# Antibody substitutions against a STAS domain-containing protein

The target is a STAS domain-containing protein, with this sequence: MRVLIRIDAVEKSARVNVRGVVTPANIRALHVVCRRVAAKLPGYEIVVDLAHARVTAEAMDDLHEHARRSVVSSGIDESVTPCQLRIVDPPEILRIKENA

The starting antibody Fv, numbered sequentially along each chain, is: VH: EVKLLESGGGLVKPGGSLKLSCTASGITLSENGMSWVRQIPEKRLEWVASIYIYSPPKYPDSVAGRFTISRDNVRNILYLQMSSLRSEDTALYYCARHDLLDYWGQGTLVTVSS VL: DIVMTQAAFSNPVTLGTSASISCRSTKSLLDDYGYYDLYWYLQKPGQSPQLLIYQANIRSSGVPNRFSSSGSGTDFTLRISRVEAEDVGVYYCAQYINKRYTFGGGTKLEIK

Structure prediction before any mutation:
Amino acid sequence: MRVLIRIDAVEKSARVNVRGVVTPANIRALHVVCRRVAAKLPGYEIVVDLAHARVTAEAMDDLHEHARRSVVSSGIDESVTPCQLRIVDPPEILRIKENA
Amino acid sequence: EVKLLESGGGLVKPGGSLKLSCTASGITLSENGMSWVRQIPEKRLEWVASIYIYSPPKYPDSVAGRFTISRDNVRNILYLQMSSLRSEDTALYYCARHDLLDYWGQGTLVTVSS
Amino acid sequence: DIVMTQAAFSNPVTLGTSASISCRSTKSLLDDYGYYDLYWYLQKPGQSPQLLIYQANIRSSGVPNRFSSSGSGTDFTLRISRVEAEDVGVYYCAQYINKRYTFGGGTKLEIK
């Protein structure tokens, strides 16, 4: 999994462009990246862009649940303005189907 | 405004089957995970099934292989197919939105008794 | 497997005073974002459960600020200041790990 971050100071957004394969085994690394971005760019929208990534169904559900459940923060420091998390889904051809 | 309404509960003999329904409005089931949670009378709440947007459903060991969660995205109806029912499955069954369990229906009573 | 433990009854409280309800887990509930995946629900008599607090300290929409939650690791407390008659019911804690929910046994709030 590779990550490239593009910052748009006008729109106050950080686009986290993901390449490679995203699975339950490596998704924690992506969460760490988002947390570090939130620490440096308080109040920004963080856009996790999976348009060019191969993503398992479980990883997709995990990311969407986190986006709905909470905003991304720098961890336990509640003085930092949290960031909103938005997910751009991969096209269906790049989605990895899970067996039961 | 989100509304969830369960139906299909009733009296069934041990070993029998029953299919519960949950009609949803104000949320779209194709875009939201959903759960079934049961409450044994005067006792604790127990999660019994979840269906997700992308991944396969999940169940606790207590019902795995006997219960099947499904949905009709066109009619916006959630289902719980229960089979090989036991007396310990007697409970009030709620449907709820999986995320946070923030919306709940009123529940439908399932009684498993001879 | 995570077990959530609550006492079945709180100490009875006088209207207008404070109540506290404890919840314990067998494992830390800290998530990857630095929040605790702990939830509080109230089930009033004859009603469905309703969400009060999520991620250990965030009040759900419409929940009065006299409800608060604190704690860390495996120990969590729901505090209700200025208890009102409408607060009567059973309070459940729950955790969410690996797409699964586990509930505590519930604590009944009683008013003198």

All structures and binding effects here are computational predictions, and none comes from experiment.

## Heavy-chain Pro56→Trp and Lys58→Ala

In CDR-H2, heavy-chain Pro56 rests against target Glu98, and Lys58 grazes target Glu58. With both replaced, computed binding is essentially unchanged, so the starting antibody remains the working design. The tryptophan lies along target Glu98, Asn99 and Ala100, adding hydrogen bonds, while the alanine makes no lasting contact. Light-chain Lys99 loses its salt bridge to target Glu65, which may cancel any gain.

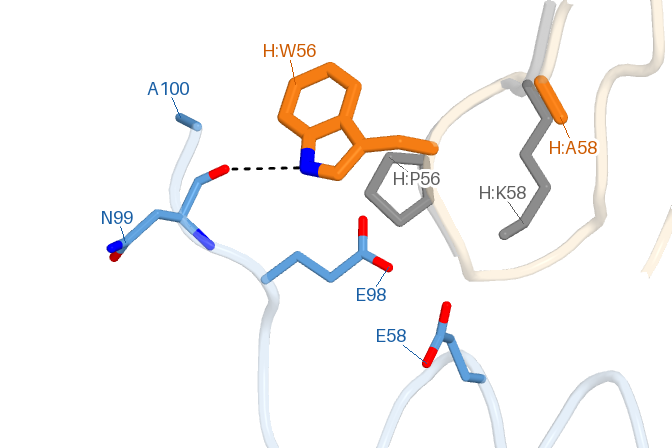
Heavy-chain Pro56→Trp and Lys58→Ala near target Glu58, Glu98, Asn99 and Ala100, with old side chains gray, new ones orange and target residues blue. Dashes in these pictures mark polar contacts in a single prediction; the text counts only contacts that most of the models share.

## Heavy-chain Tyr54→His and Leu100→Ala

Heavy-chain Tyr54 covers target Ala57, Met60 and Asp61, hydrogen-bonding to Asp89 and, through the backbone, to Asp61. Heavy-chain Leu100, in CDR-H3, leans on target Arg69. Computed binding goes down for this mutant, and no reliable pose emerges. Both replacements are smaller, so lost nonpolar surface is a plausible cause.

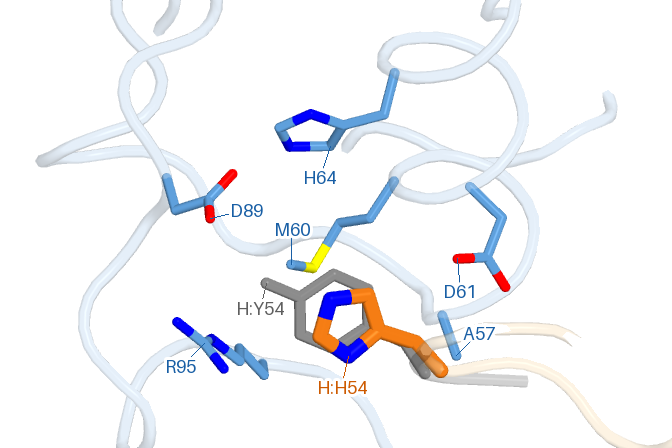
Heavy-chain Tyr54→His beside target Ala57, Met60, Asp61 and Asp89.

## Heavy-chain Tyr54→Lys and Ser55→Tyr

Next to heavy-chain Tyr54 and its Ala57–Met60 patch on the target, Ser55 fits against target Ala57 and Glu58 and hydrogen-bonds to Asp61. The pair of substitutions is computed to be strongly unfavorable. The complex cannot be modelled with confidence, but general chemistry suggests that lysine replaces a flat ring poorly and that tyrosine crowds the serine's site.

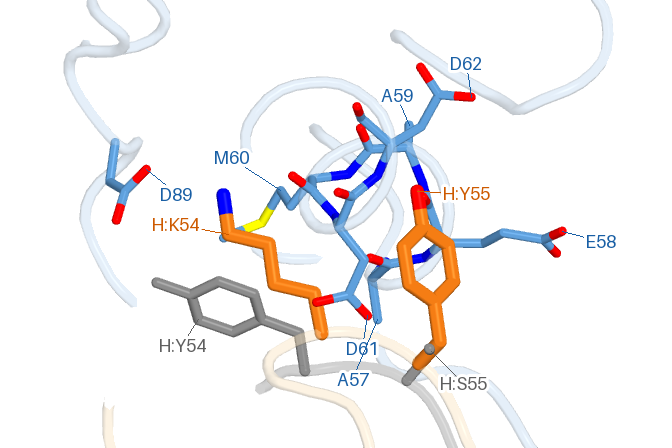
Heavy-chain Tyr54→Lys and Ser55→Tyr, laid onto the earlier pose, with target Ala57, Glu58, Met60 and Asp61.

## Heavy-chain Tyr54→Trp and light-chain Asp32→Ser

Heavy-chain Tyr54 again starts on target Ala57, Met60 and Asp61, while light-chain Asp32, in CDR-L1, only skims target Arg28 and Arg35. Computed binding goes up, and this mutant becomes the working design. Tryptophan gives up the hydrogen bond to Asp89 but keeps the other contacts and reaches target His64. The serine touches and hydrogen-bonds to target His31. Broader coverage of the helix, the new polar contact or both could account for the gain.

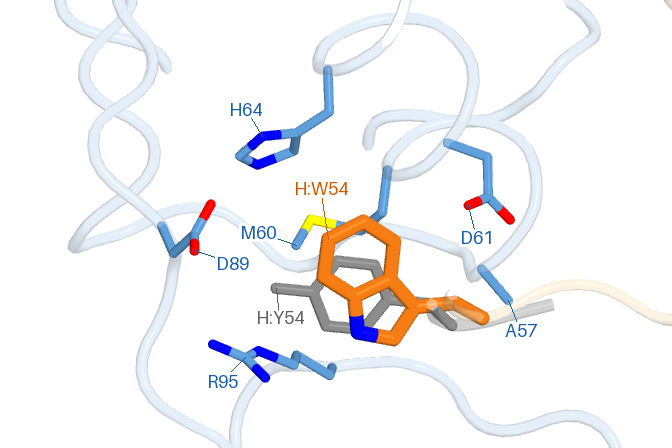
Heavy-chain Tyr54→Trp with target Ala57, Met60, Asp61 and His64.

## Heavy-chain Ile53→Arg and Trp54→Tyr, light-chain Ser32→Tyr

Heavy-chain Ile53 makes a backbone hydrogen bond to target Asp61, Trp54 extends to target His64, and light-chain Ser32 bonds to target His31. Replacing all three is computed to be unfavorable. The arginine loses the backbone bond and hardly engages the target. Tyr54 recovers Asp89 but leaves His64, and Tyr32 lies against Arg28 and His31 without serine's hydrogen bond. Undoing the contacts just gained probably contributes, though the arginine may too.

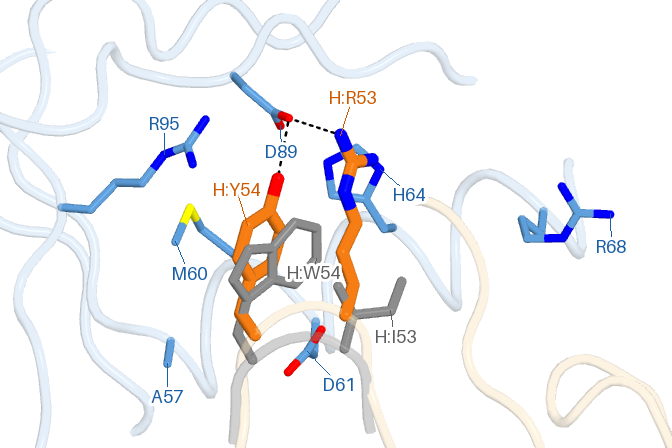
Heavy-chain Trp54→Tyr and Ile53→Arg near target Met60, Asp61, His64 and Asp89.

## Heavy-chain Ser55→Trp and light-chain Asp31→Gln

Heavy-chain Ser55 hydrogen-bonds to target Asp61, whereas light-chain Asp31 has only a glancing contact with target Arg35. Here computed binding goes down sharply, leaving no trustworthy pose. The likelier culprit is the tryptophan, which puts bulk where a small hydroxyl meets a carboxylate, but its effect is not isolated.

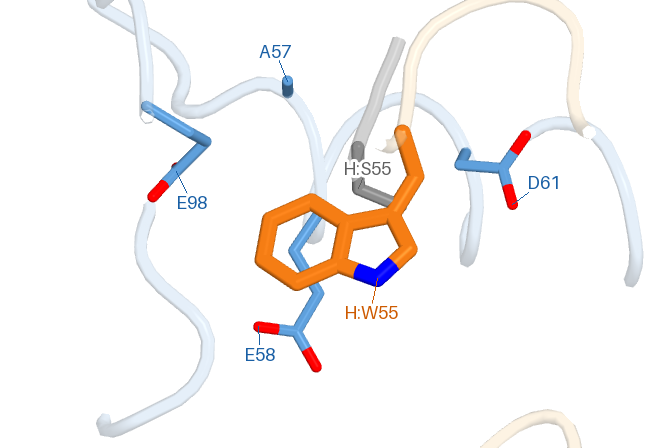
Heavy-chain Ser55→Trp beside target Ala57, Glu58 and Asp61.

## Heavy-chain Ile53→Asn and Leu100→Pro

Heavy-chain Ile53 holds target Asp61 through the backbone, and Leu100 contacts target Arg69. The mutant is computed to be about neutral and is not carried forward. Both new residues preserve those contacts. Target Arg68 loses its salt bridge with heavy-chain Asp99 and meets heavy-chain Arg97 and His98 instead. Position 53 may tolerate asparagine because it is similar in size and the bond uses the main chain.

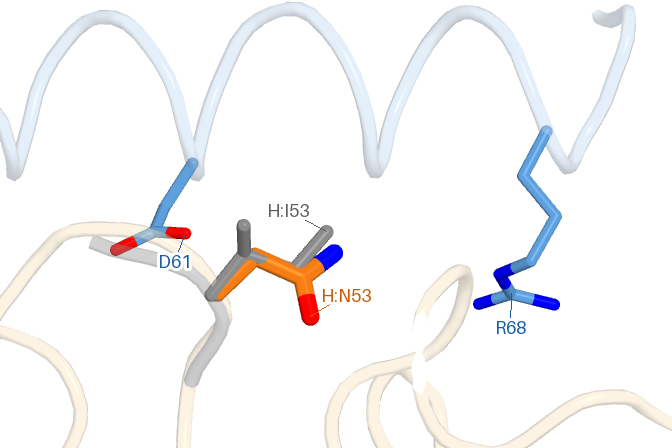
Heavy-chain Ile53→Asn with target Asp61 and Arg68.

## Heavy-chain Ile53→Pro and Pro56→Tyr, light-chain Tyr33→Val

In the working design, heavy-chain Ile53 bonds to target Asp61, Pro56 touches target Ala100, and light-chain Tyr33 sits among target His31, Cys34 and His66. A large drop in computed binding follows these substitutions, with no dependable pose. Proline lacks a backbone NH and could distort CDR-H2, while valine may be too short to fill the tyrosine's site.

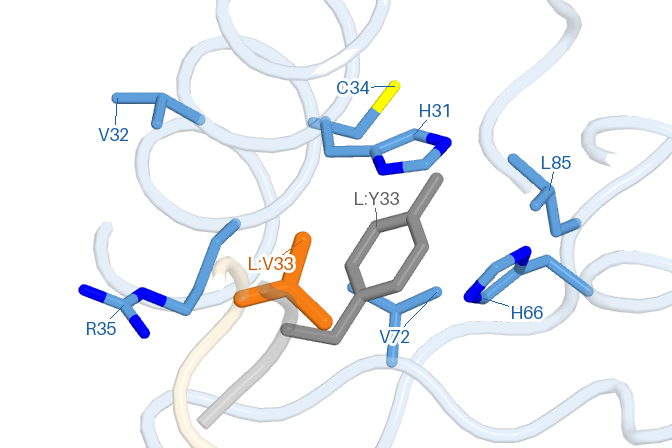
Light-chain Tyr33→Val, laid onto the earlier pose, among target His31, Cys34, His66 and Leu85.

## Light-chain Ser32→Ile and Tyr96→Arg

Light-chain Ser32 hydrogen-bonds to target His31, while Tyr96, in CDR-L3, bonds to target Glu65 and rests on Arg69. Computed binding holds about level, and the working design stands. Isoleucine loses His31 and merely brushes target Ile27 and Arg28. The arginine forms a salt bridge with Glu65 but also sits close to the positive Arg69, so attraction and repulsion may offset each other.

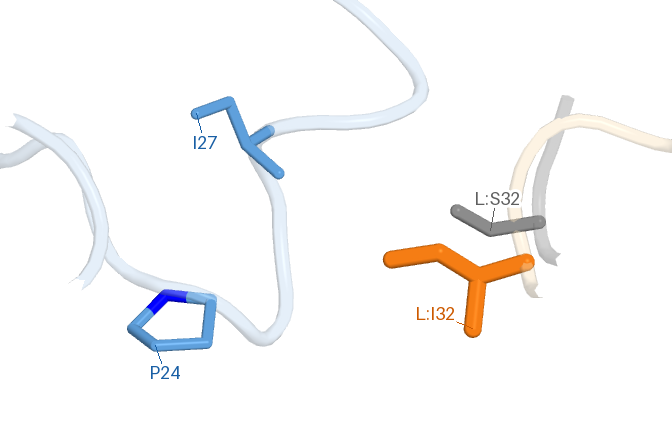
Light-chain Ser32→Ile near target Pro24 and Ile27, with the earlier binder laid onto the new pose.

## Heavy-chain Ile53→Asn and light-chain Tyr101→Asp

Heavy-chain Ile53 has its backbone bond to target Asp61, and light-chain Tyr101, in CDR-L3, lies at the edge of target Arg69. This combination is computed to be highly unfavorable and yields no convincing pose. Since Asn53 is tolerated alongside heavy-chain Pro100, suspicion falls on the aspartate, although the tyrosine's faint contact does not explain so large a loss.

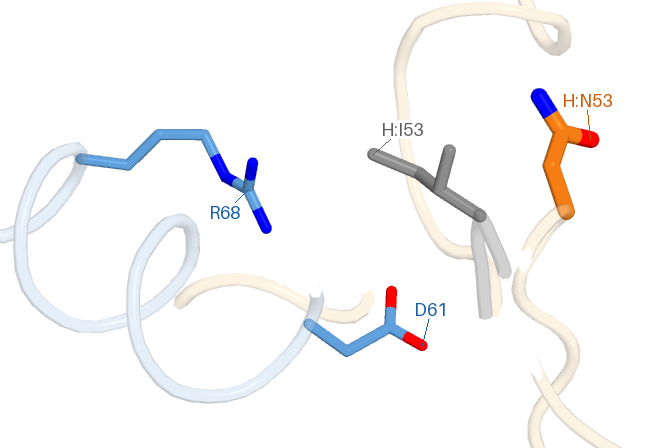
Heavy-chain Ile53→Asn, laid onto the earlier pose, with target Asp61 and Arg68.

## Light-chain Tyr33→Asp and Tyr101→Ser

Light-chain Tyr33 contacts target His31, Cys34 and His66, and Tyr101 is marginal to target Arg69. Replacing both rings makes little difference to computed binding, so neither substitution is kept. Asp33 trades its packing for a salt bridge with target Arg35, which may compensate. Ser101 has no persistent contact, suggesting that the preceding mutant suffers more from the added charge than from the missing ring.

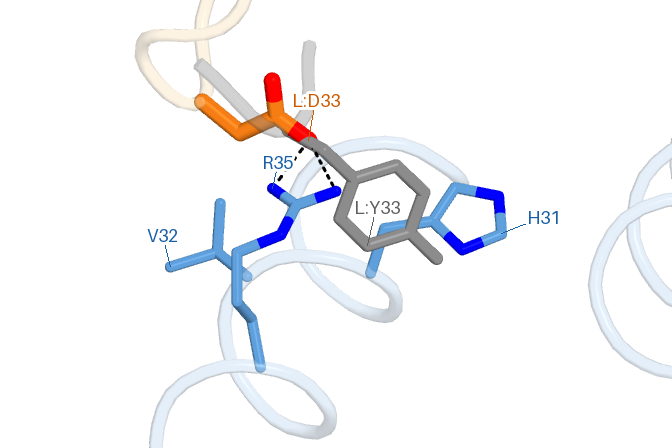
Light-chain Tyr33→Asp with target His31, Val32 and Arg35, with the earlier binder laid onto the new pose.

## Light-chain Tyr33→Met and Asn57→Ser

Light-chain Tyr33 occupies the site lined by target His31, Cys34 and His66, while Asn57, in CDR-L2, just reaches target Glu78. The mutant is computed to be favorable and takes over as the working design. Methionine keeps the tyrosine's partners and adds target Leu85, perhaps because a flexible nonpolar chain can reach further in. Ser57 stays clear of the target, though an indirect effect is possible. Elsewhere, heavy-chain Lys58 gains a salt bridge with target Glu58, and light-chain Asp31 a hydrogen bond to His66.

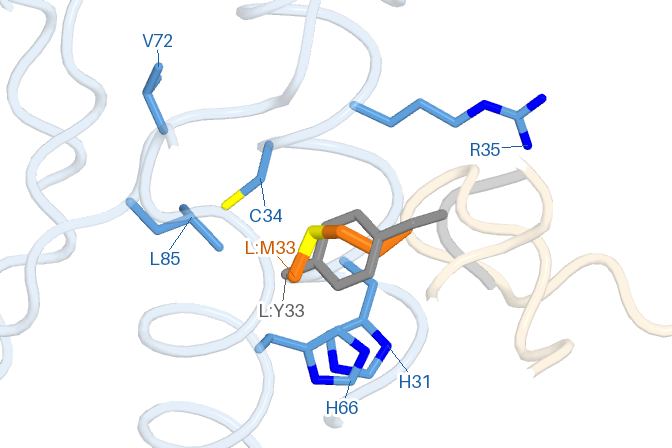
Light-chain Tyr33→Met among target His31, Cys34, His66 and Leu85.

## Heavy-chain Ile53→Trp, light-chain Ser57→Gly and Arg59→His

Heavy-chain Ile53 bonds to target Asp61, light-chain Ser57 has no regular partner, and Arg59 grazes target Ile76. Computed binding goes down steeply. The pose shifts, with Trp53 against target Met60, Pro90 and Arg95 and bonded to Asp89, while neither new light-chain residue engages the target. Heavy-chain Trp54 loses its backbone bond to Asp61, and Ser55 leaves Ala57 and Glu58. The large ring seems to win its contacts by displacing its neighbors.

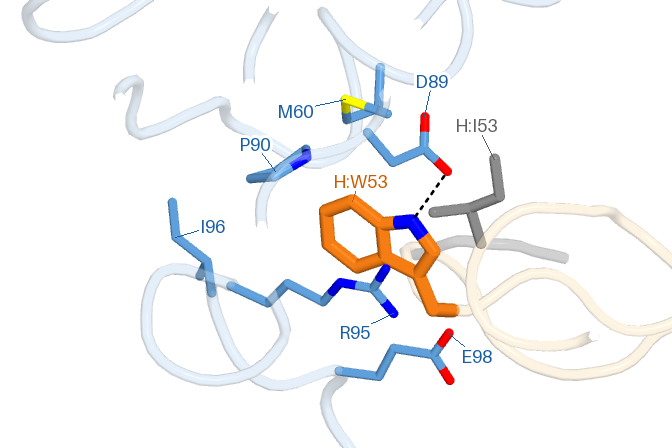
Heavy-chain Ile53→Trp near target Met60, Asp89, Pro90 and Arg95, with the earlier binder laid onto the new pose.

## Heavy-chain Asp99→Gln, light-chain Gly34→Glu and Arg59→Ser

Heavy-chain Asp99, in CDR-H3, forms a salt bridge with target Arg68 but lies near the negative Glu65. Light-chain Gly34 and Arg59 make slight contact with target Arg35 and Ile76, respectively. Together the substitutions are computed to be unfavorable. Gln99 lies against Glu65 and Arg68 and bonds to the Glu65 backbone, Glu34 pairs with Arg35, and Ser59 has no stable contact. These contacts do not explain the decline, though replacing glycine might strain CDR-L1.

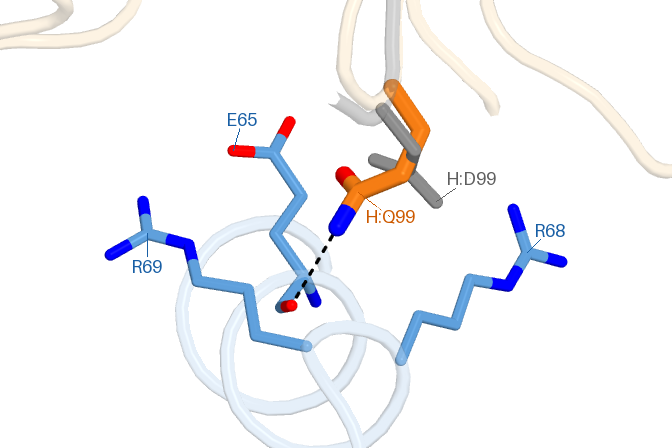
Heavy-chain Asp99→Gln with target Glu65, Arg68 and Arg69.

## Heavy-chain Ser55→Met and light-chain Tyr54→Asn

Heavy-chain Ser55 nestles against target Ala57 and Glu58 and bonds to Asp61. Light-chain Tyr54, a framework residue, skims target Arg69 and Ser73. For this mutant, computed binding goes down by a wide margin. The antibody adopts a different pose, with Met55 off the target and Asn54 bonded to the Arg69 backbone. Once again, a larger residue at heavy-chain 55 appears to disrupt the hold on Asp61.

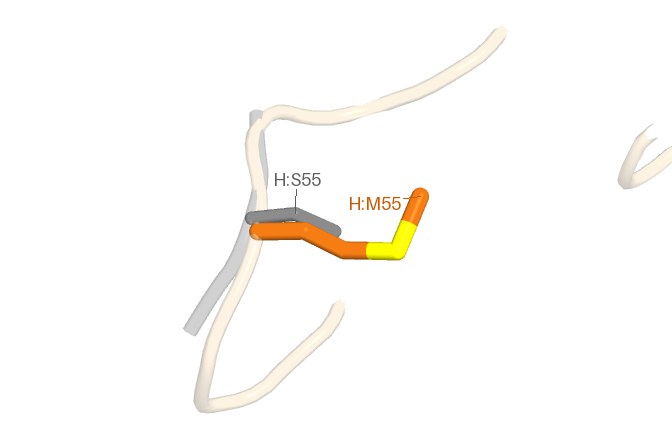
Heavy-chain Ser55→Met, with the earlier binder laid onto the new pose and no target residue close enough to draw.

## Heavy-chain Gly33→Pro and Asp99→Gln, light-chain Tyr35→Asn

Heavy-chain Gly33, in CDR-H1, has no steady partner, and Asp99 sits between target Arg68 and Glu65. Light-chain Tyr35 rests on target His66 and Ser70. Computed binding goes up, making this the working design. Pro33 meets Arg68, while Gln99 hydrogen-bonds to Arg68 and the Glu65 backbone without aspartate's charge repulsion. Asn35 bonds to target Ser73 and the Val71 backbone, and light-chain Asp31 and Lys99 gain salt bridges to target Arg69 and Asp62, respectively. Because Gln99 also appears in an unfavorable mutant, the gain belongs to the combination.

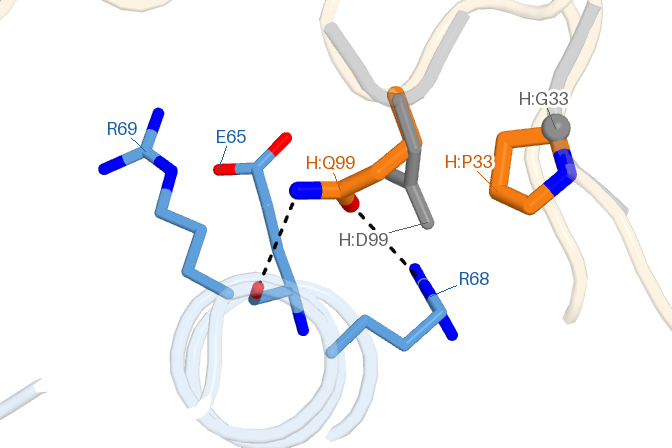
Heavy-chain Asp99→Gln and Gly33→Pro beside target Glu65, Arg68 and Arg69.

## Heavy-chain Trp54→Ser and Ser55→Tyr

Heavy-chain Trp54 spans target Ala57, Met60, Asp61 and His64, and Ser55 offers its hydroxyl to Asp61. The double substitution is computed to be very unfavorable. Ser54 loses Met60 and His64, while Tyr55 keeps the backbone bond to Asp61 but not the side-chain one. Heavy-chain Tyr52 and Ile53 lose their Asp61 contacts as well. This helix apparently suits a large residue followed by a small one, and not the reverse.

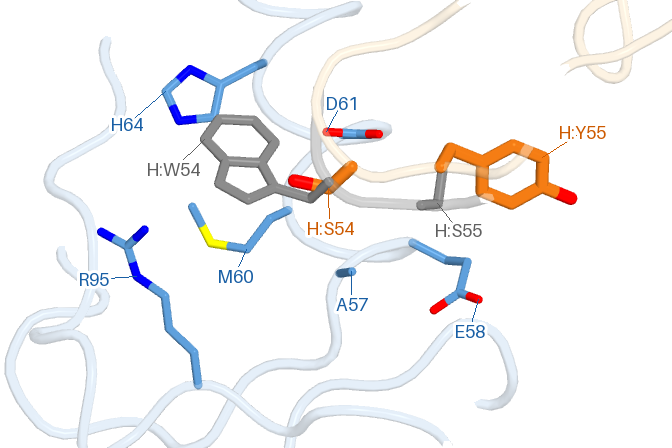
Heavy-chain Trp54→Ser and Ser55→Tyr with target Ala57, Glu58, Met60, Asp61 and His64.

## What this target wants from a binder

The best design carries heavy-chain Gly33→Pro, Tyr54→Trp and Asp99→Gln, with light-chain Asp32→Ser, Tyr33→Met, Tyr35→Asn and Asn57→Ser. Its computed binding is far above that of the start, and its interface is predicted with confidence.

Its sequence is: VH: EVKLLESGGGLVKPGGSLKLSCTASGITLSENPMSWVRQIPEKRLEWVASIYIWSPPKYPDSVAGRFTISRDNVRNILYLQMSSLRSEDTALYYCARHQLLDYWGQGTLVTVSS VL: DIVMTQAAFSNPVTLGTSASISCRSTKSLLDSMGNYDLYWYLQKPGQSPQLLIYQASIRSSGVPNRFSSSGSGTDFTLRISRVEAEDVGVYYCAQYINKRYTFGGGTKLEIK

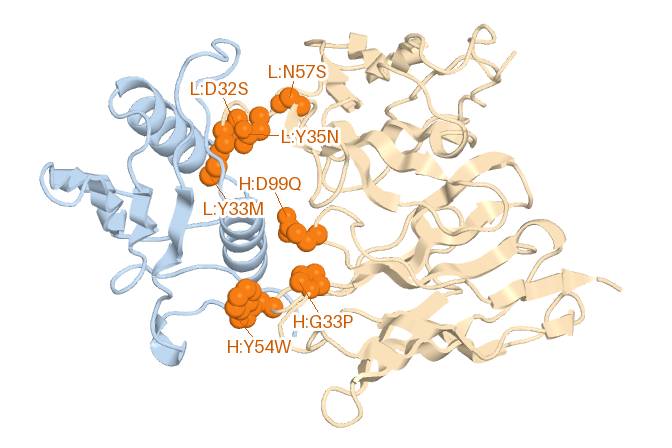
The whole final complex, with the target pale blue, the binder pale orange and side chains that differ from the start as orange spheres.

The predictions favor a CDR-H2 that holds target Asp61 through the backbone of heavy-chain 53 to 55. Position 53 suits a medium-sized residue, 54 a broad aromatic over target Ala57, Met60 and His64, and 55 a small serine. Near target Glu65 and Arg68, they favor neutral heavy-chain Gln99 in company with Pro33 and light-chain Asn35.

On the light chain, the favored pattern is a small polar residue at 32 for target His31, a flexible nonpolar one at 33 reaching Leu85, and a hydrogen-bonding amide at 35 for Val71 and Ser73. Light-chain Asp31 and Asp37 complement target Arg69, while Tyr96 and Lys99 meet Glu65.

The predictions argue against enlarging heavy-chain 55, shrinking 54, or placing proline or a bulky residue at 53, and against aspartate at light-chain 101. These preferences are all inferred from combined substitutions. Across them, a new salt bridge or extra packing does not by itself raise computed binding, particularly when it costs the hold on target Asp61.